# Nanobody variants against a bacterial gene transfer agent family protein

Target, a gene transfer agent family protein: MSEANPDRGEHELPLGRRTYLLRPSFAAITAIERKTERALPELIRMGNSGTMPLAIAGIVAAELVKAGAGDDDLTRRVSAAKMGEMIFERGIAPAVARLTLCLLDAATGGRDAQGEAKAVATQTDEDDATAE

Starting nanobody, numbered sequentially along the chain: QLQLVETGGGLVKPGGSLRLSCVVSGFFILAIRLAWVRQAPGKELEWVSTIIVVWDKTYYEDSVRGRFTISTDNAKNTLYLQMSSLKPEDTAVYYCARQLTSNPSNLGALDPWGQGTQVTVSS

A model of the two together, with the target as the first chain:
């Protein structure tokens, strides 16, 4: 089971003593949009403005955690309702902030369908790479 | 509306220090990635540093590592760039911006931007 990689935009969701990995895979994002009946940009706006309903946050968290669970079958089965309860108990604002950053990574094209960060050579900087 | 306002620029001699501030309004600072970028005269925009506030993780471009420190004061909703050991090549307009992606080198994914503050390092 992989830990999140903050240097590559991997995301962790600490809730009490447990830390969950968040993975914004295509499957997770499409499940989120279907279950919340909201498009990804709207969900991000909710997170940025502090208006995401807790039930929505629970759905978002559950799908991202499921996608990040790897071989952990119990984590793969955590319900949206249970995630919402843990978010409520452990702190709504920091949890939603982490969910929002994860959704934003999916929306901005930095991830492949499995939710892995793409190898990126942006053309915006002159040649820090000349010394390869 | 997310708004970013930079202050703290000025003229400083080589080896000196300066602290830039960026006041963030309209957003909870915890939910965003904040970056400093700069543009020297006649040059392309260059990423300088990023903080992911809720993670308390910081990233630096190689030429400033060890000299610049990015930080936040969440109670004041303010981002800082502490610059020390300044060199003439640090002369630039410095902007703060929200970074939309996890890749700090993707300057096209910065939105919105502040209006900038001039830093001049000269003898």
């Amino acid at each position: 089971m992989s830990e999140a990689n903050p240097d590559r935009g991997e995301h962790e969701l600490p809730l009490g003593r447990r830390t969950y990995l968040l993975r914004p895979s295509f499957a997770a994002i499409t499940a989120i949009e279907r279950k919340t009946e909201r498009a990804l940009p709207e969900l991000i706006r909710m997170g940025n403005s502090g208006t995401m309903p807790l039930a929505i946050a629970g759905i978002v968290a559950a799908e991202l955690v499921k996608a990040g669970a790897g071989d952990d079958d119990l984590t793969r089965r955590v319900s949206a309702a249970k995630m919402g309860e843990m978010i409520f108990e452990r702190g709504i604002a920091p949890a939603v902030a982490r969910l929002t950053l994860c959704l934003l990574d999916a929306a901005t094209g930095g991830r492949d369908a499995q939710g892995e960060a793409k190898a990126v050579a942006t053309q915006t900087d002159e040649d820090d790479a000349t010394a390869e | 509306q997310l708004q970013l306002v930079e202050t703290g620029g000025g003229l400083v001699k080589p080896g000196g220090s300066l602290r830039l501030s960026c006041v963030v309004s309209g957003f909870f600072i915890l939910a965003i990635r904040l970056a400093w970028v700069r543009q020297a005269p006649g040059k392309e925009l260059e990423w300088v540093s990023t903080i992911i506030v809720v993670w308390d993780k910081t990233y630096y471009e190689d030429s400033v590592r060890g000299r610049f420190t990015i930080s936040t004061d969440n109670a004041k909703n303010t981002l800082y760039l502490q610059m020390s050991s300044l060199k003439p090549e640090d002369t630039a307009v410095y902007y703060c911006a929200r970074q939309l992606t996890s890749n700090p080198s993707n300057l096209g994914a910065l939105d919105p931007w502040g209006q900038g503050t001039q830093v001049t390092v000269s003898s």

Nothing was measured in the laboratory, and all structures and effects on binding were computed.

## CDR2, CDR3 and the CDR1 salt bridge

The first mutant combined V to W at position 54, S to D at 102 and N to A at 106, and was predicted to be damaging. In the starting nanobody, V54 lay against target P94, A97 and R98, with a backbone hydrogen bond to R98, while the other two residues made little or no contact. The mutant could not be placed reliably. Tryptophan may have been too bulky, although its effect was not isolated.

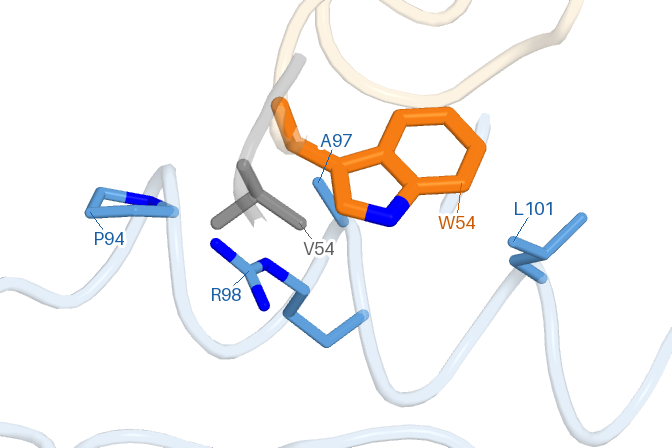
V to W at position 54, with the old side chain gray, the new one orange and target P94, A97, R98 and L101 blue. Throughout, dashed lines are the polar contacts of just the one model drawn; the text goes by what most predictions agree on, which may be fewer bonds.

L to A at position 100 was predicted to destabilize the complex. The leucine had only grazed target L104, D105 and T108, yet shortening it left the binding mode uncertain. It may have supported the shape of CDR3.

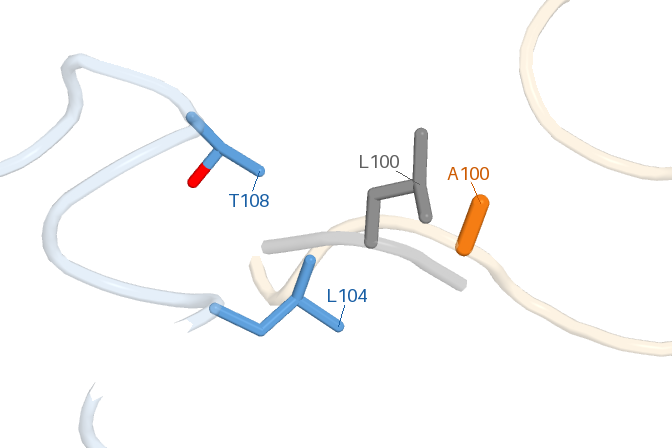
L to A at position 100, beside target L104 and T108.

Together, R to N at position 33, L to Y at 100 and T to Y at 101 were predicted to be damaging. Binder R33 had rested on target L101 and formed a salt bridge with target D105, while binder T101 met target T108. No dependable pose emerged. Neutral asparagine cannot keep a salt bridge, but either tyrosine could also have contributed.

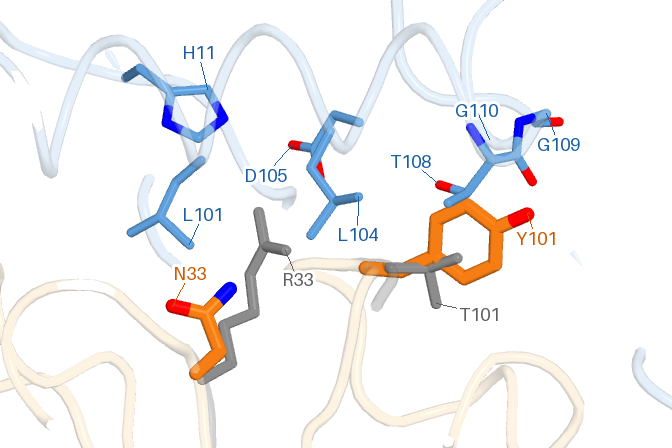
R to N at position 33 and T to Y at 101, overlaid on the parent's pose near target L101, D105 and T108.

A mutant with V to G at position 54, T to H at 101 and S to L at 102 was predicted to destabilize the complex. Its placement was unresolved. Glycine removed the side chain that had covered target P94, A97 and R98 and may have loosened CDR2, one possible cause among the three changes.

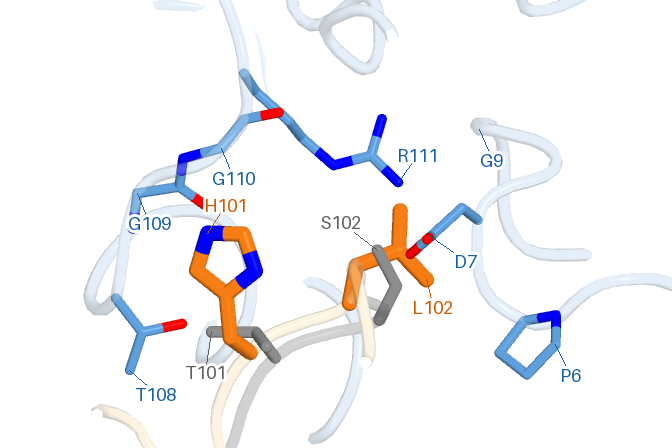
S to L at position 102 and T to H at 101, near target D7, T108 and R111.

## The base of CDR3 and the surrounding loops

Q to N at position 99 was predicted to be strongly advantageous, and this mutant became the parent. Neither amide made steady contact with the target. The nanobody shifted, however, so that its F28 formed a backbone-to-backbone hydrogen bond with target N48 and its L30 reached target A93. The shorter side chain probably acted indirectly, through the arrangement of the loops.

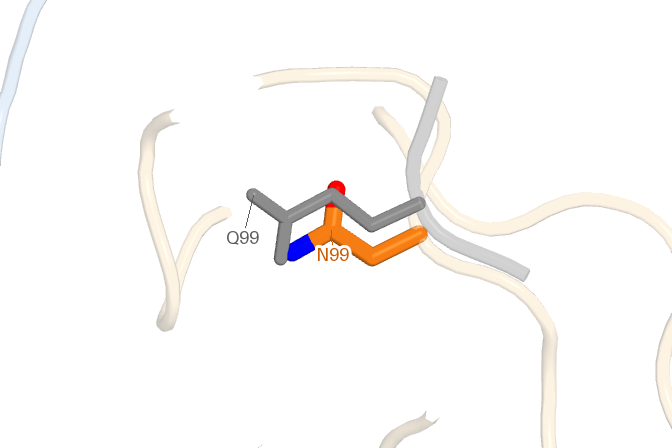
Q to N at position 99, with no target residue near enough to draw.

Combining R to A at position 33, V to L at 54 and S to K at 102 was predicted to be severely damaging. No reliable complex was obtained. Alanine could not pair with target D105, which again suggested a need for the arginine, though the larger leucine and the added lysine remained possible causes.

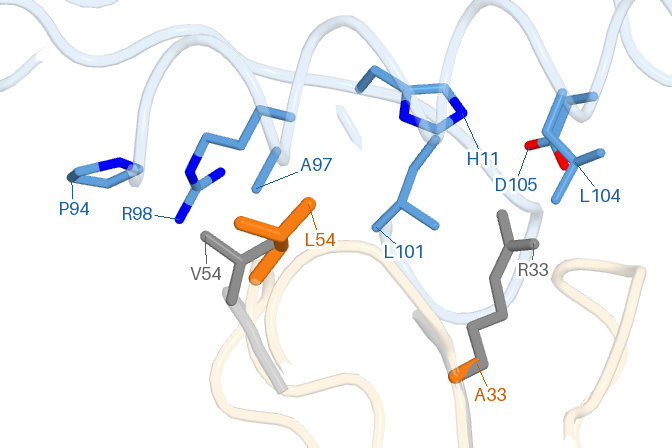
V to L at position 54 and R to A at 33, overlaid on the parent's pose near target P94, R98 and D105.

L to A at position 30, A to I at 31 and I to W at 52 were jointly predicted to destabilize the complex greatly. The original residues had, respectively, met target A93, sat against A97 and brushed L101. The mutant had no well-defined pose. Trimming one nonpolar side chain while enlarging two others may have spoiled the fit along this target helix.

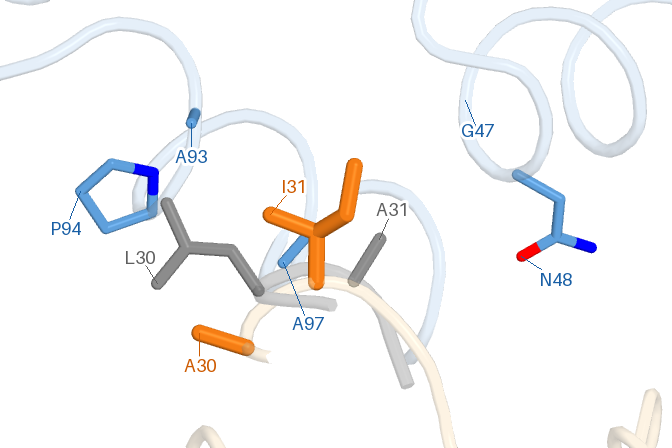
A to I at position 31 and L to A at 30, near target N48, A93 and A97.

N to R at position 103 was predicted to be tolerated, with no clear gain, so the parent was kept. The asparagine had lacked a steady partner, and arginine only skimmed target K118 and V120. A shift in pose also brought binder L30 against target A97, without evident benefit.

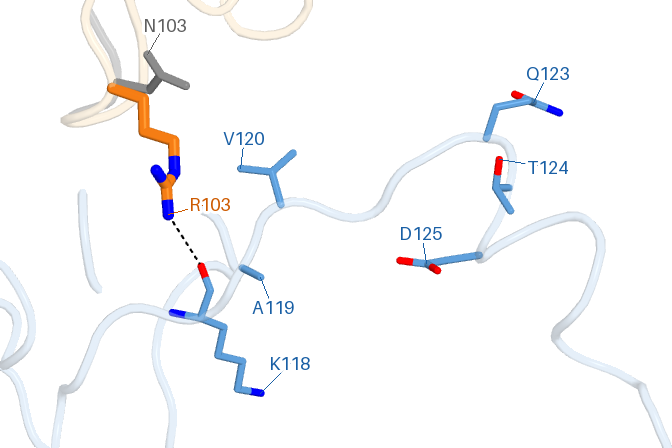
N to R at position 103, near target K118, V120 and D125.

The mutant carrying F to S at position 27, T to D at 101 and S to I at 102 was predicted to be highly damaging. Binder F27 had leaned on target N48, and both CDR3 residues had lightly touched target D105. The new orientation was uncertain. Loss of the aromatic ring and repulsion between the new aspartate and target D105 were both plausible explanations.

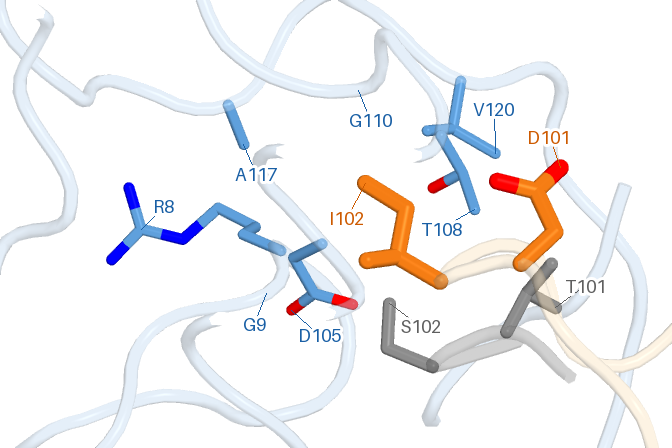
S to I at position 102 and T to D at 101, near target R8, D105 and T108.

## The CDR1 face and its neighbors

L to Y at position 30, A to T at 31 and I to T at 52 were predicted to stabilize the complex, and all three were carried forward. Binder Y30 covered target P94 as well as A93. Binder T31 kept the contact with target A97 and added a hydrogen bond to target N48, while binder T52 exchanged a marginal contact with target L101 for a hydrogen bond to target E10. The pose shifted, bringing binder F28 against target S49. The small hydroxyl side chains appeared to suit these polar partners, but no single mutation could be credited.

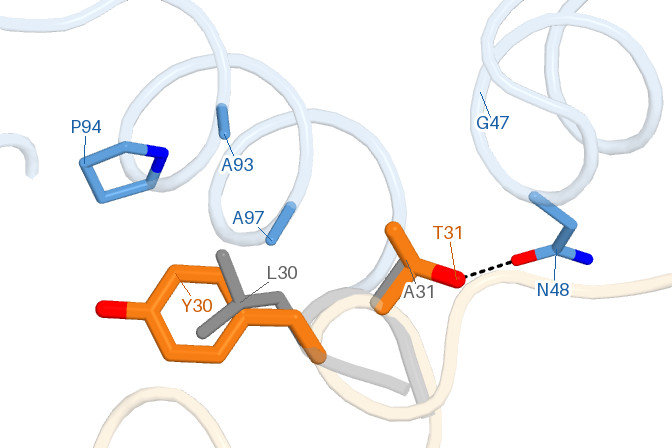
A to T at position 31 and L to Y at 30, near target N48, A93, P94 and A97.

In this parent, R to I at position 33, S to H at 105 and L to M at 107 were predicted to be very damaging. Binder R33 had formed salt bridges with both target E10 and D105, whereas the two CDR3 residues had no lasting contacts. The mutant found no convincing pose. Loss of the positive charge was a likely contributor, although effects on CDR3 could not be excluded.

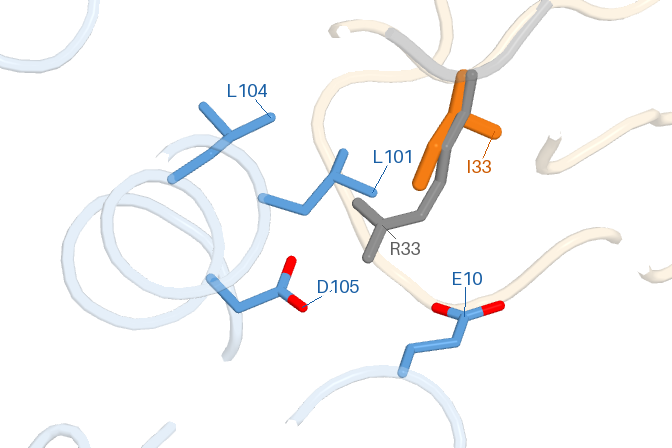
R to I at position 33, overlaid on the parent's pose near target E10, L101 and D105.

Introducing F to H at position 28, S to Y at 102 and P to S at 104 was predicted to destabilize the complex sharply. Binder F28 had lain over target S49 and G50, its backbone bonded to target N48, and binder S102 had hydrogen-bonded to target D7. The proline had no steady contact but may have stiffened CDR3. Without a trustworthy structure or single mutants, these roles could not be separated.

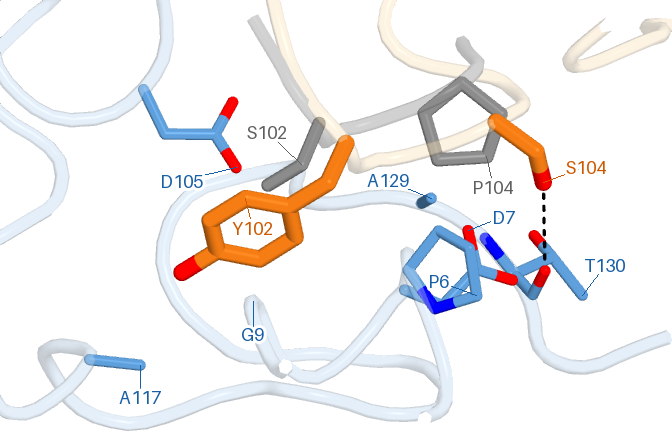
S to Y at position 102 and P to S at 104, near target P6, D7 and D105.

T to V at position 31, T to I at 52 and T to S at 101 were together predicted to be severely damaging. The first two removed hydroxyls from residues that had hydrogen-bonded to target N48 and E10, and the third trimmed a residue resting on target T108. The binding mode became indeterminate, perhaps through the sum of these losses.

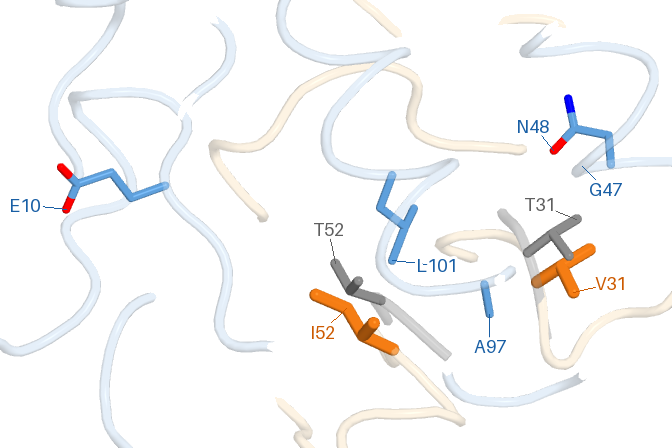
T to V at position 31 and T to I at 52, near target E10, N48 and A97.

On its own, T to A at position 31 was predicted to be damaging. Alanine still met target A97 but lost both the hydrogen bond and the packing with target N48. Those contacts therefore appeared to be useful in this parent.

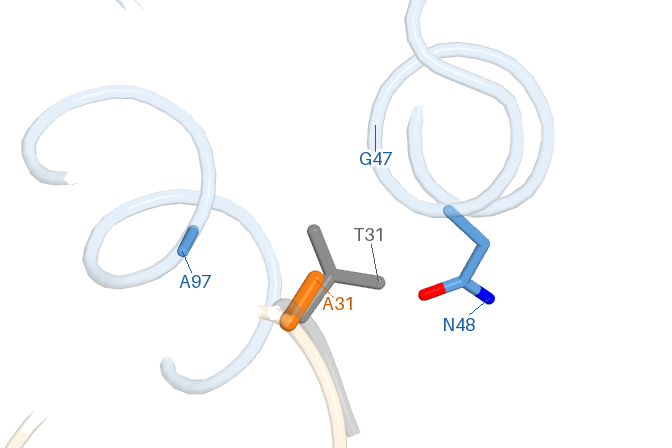
T to A at position 31, beside target G47, N48 and A97.

## Peripheral loop positions and CDR1 packing

S to L at position 105 was predicted to destabilize the complex greatly. Neither residue held a steady target contact, but the pose moved and binder W55 lost its packing against target E12 and P14. Local contacts did not explain the result, which may have reflected a change in CDR3 conformation.

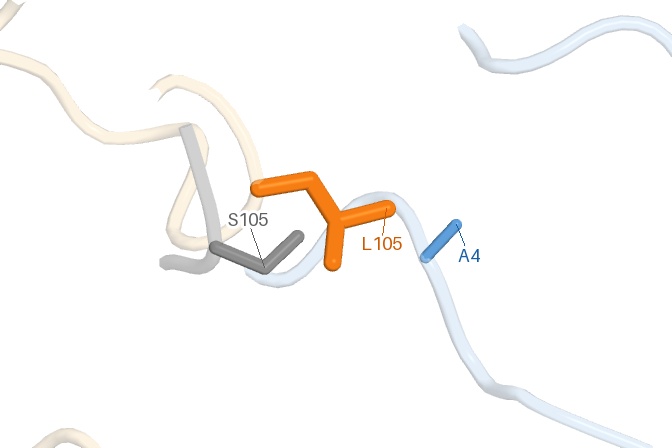
S to L at position 105 near target A4, with the parent overlaid on the mutant's pose.

The combination of I to F at position 29, Y to L at 30 and T to A at 31 was predicted to be advantageous, and it replaced the parent. Binder F29, like the isoleucine, had no steady partner, and L30 preserved the contacts with target A93 and P94. Binder A31 gave up target N48 but sat against target A97 and T100. In the shifted pose, binder F28 left target S49 and gained A93 and A97. Since the alanine alone had been unfavorable, one or both accompanying mutations presumably compensated, perhaps by seating CDR1 better on the helix.

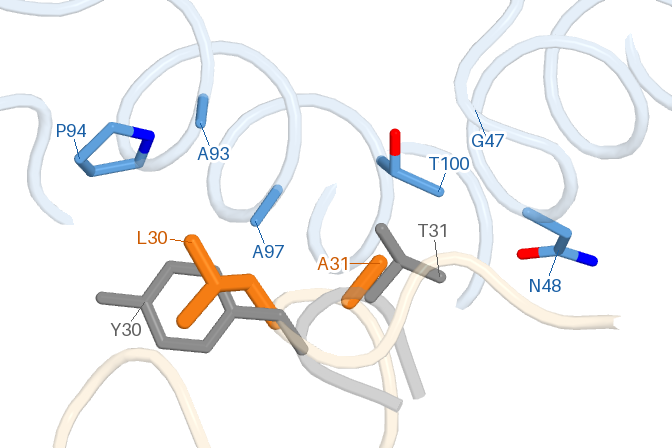
T to A at position 31 and Y to L at 30, near target A93, P94, A97 and T100.

## The complete interface

This last mutant was the best design, with a confidently modelled interface and a predicted complex far more favorable than the starting one. Its net mutations were I to F at position 29, I to T at 52 and Q to N at 99.

Final nanobody: QLQLVETGGGLVKPGGSLRLSCVVSGFFFLAIRLAWVRQAPGKELEWVSTITVVWDKTYYEDSVRGRFTISTDNAKNTLYLQMSSLKPEDTAVYYCARNLTSNPSNLGALDPWGQGTQVTVSS

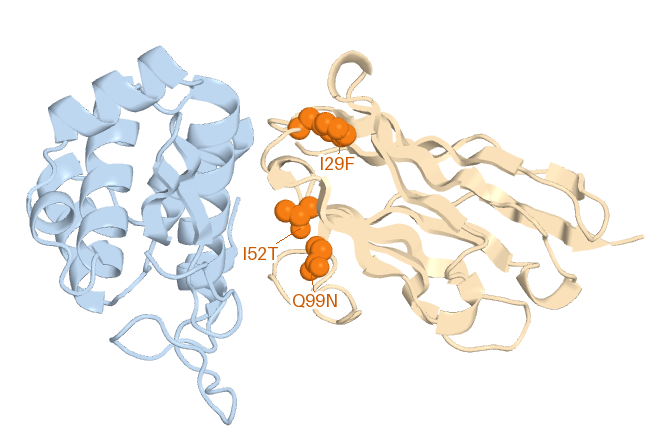
The final complex, with the target pale blue, the nanobody pale orange and side chains that differ from the start as orange spheres.

Overall, the predictions favored nonpolar coverage of the target helix from A93 to L101, supplied by binder F28, L30, A31 and V54. Aromatic residues lined the edges, with binder F27 on target N48 and binder W55 on target E12, P14 and R98. Backbone hydrogen bonds joined binder F28 to target N48 and binder V54 to target R98. A positive R33 in the binder paired with target D105, and its small, polar S102 hydrogen-bonded to target R111.

On the nanobody, position 30 accepted leucine or tyrosine, and position 31 suited alanine or threonine depending on its neighbors. Positions with little direct contact also mattered, as single mutations favored asparagine at 99, leucine at 100 and serine at 105. F29 and T52 were supported only as parts of combinations. The predictions argued against leucine at 105 and alanine at 100 and, less directly because the mutations came in groups, against removing the charge at 33, replacing the phenylalanines at 27 and 28, resizing V54 or enlarging S102.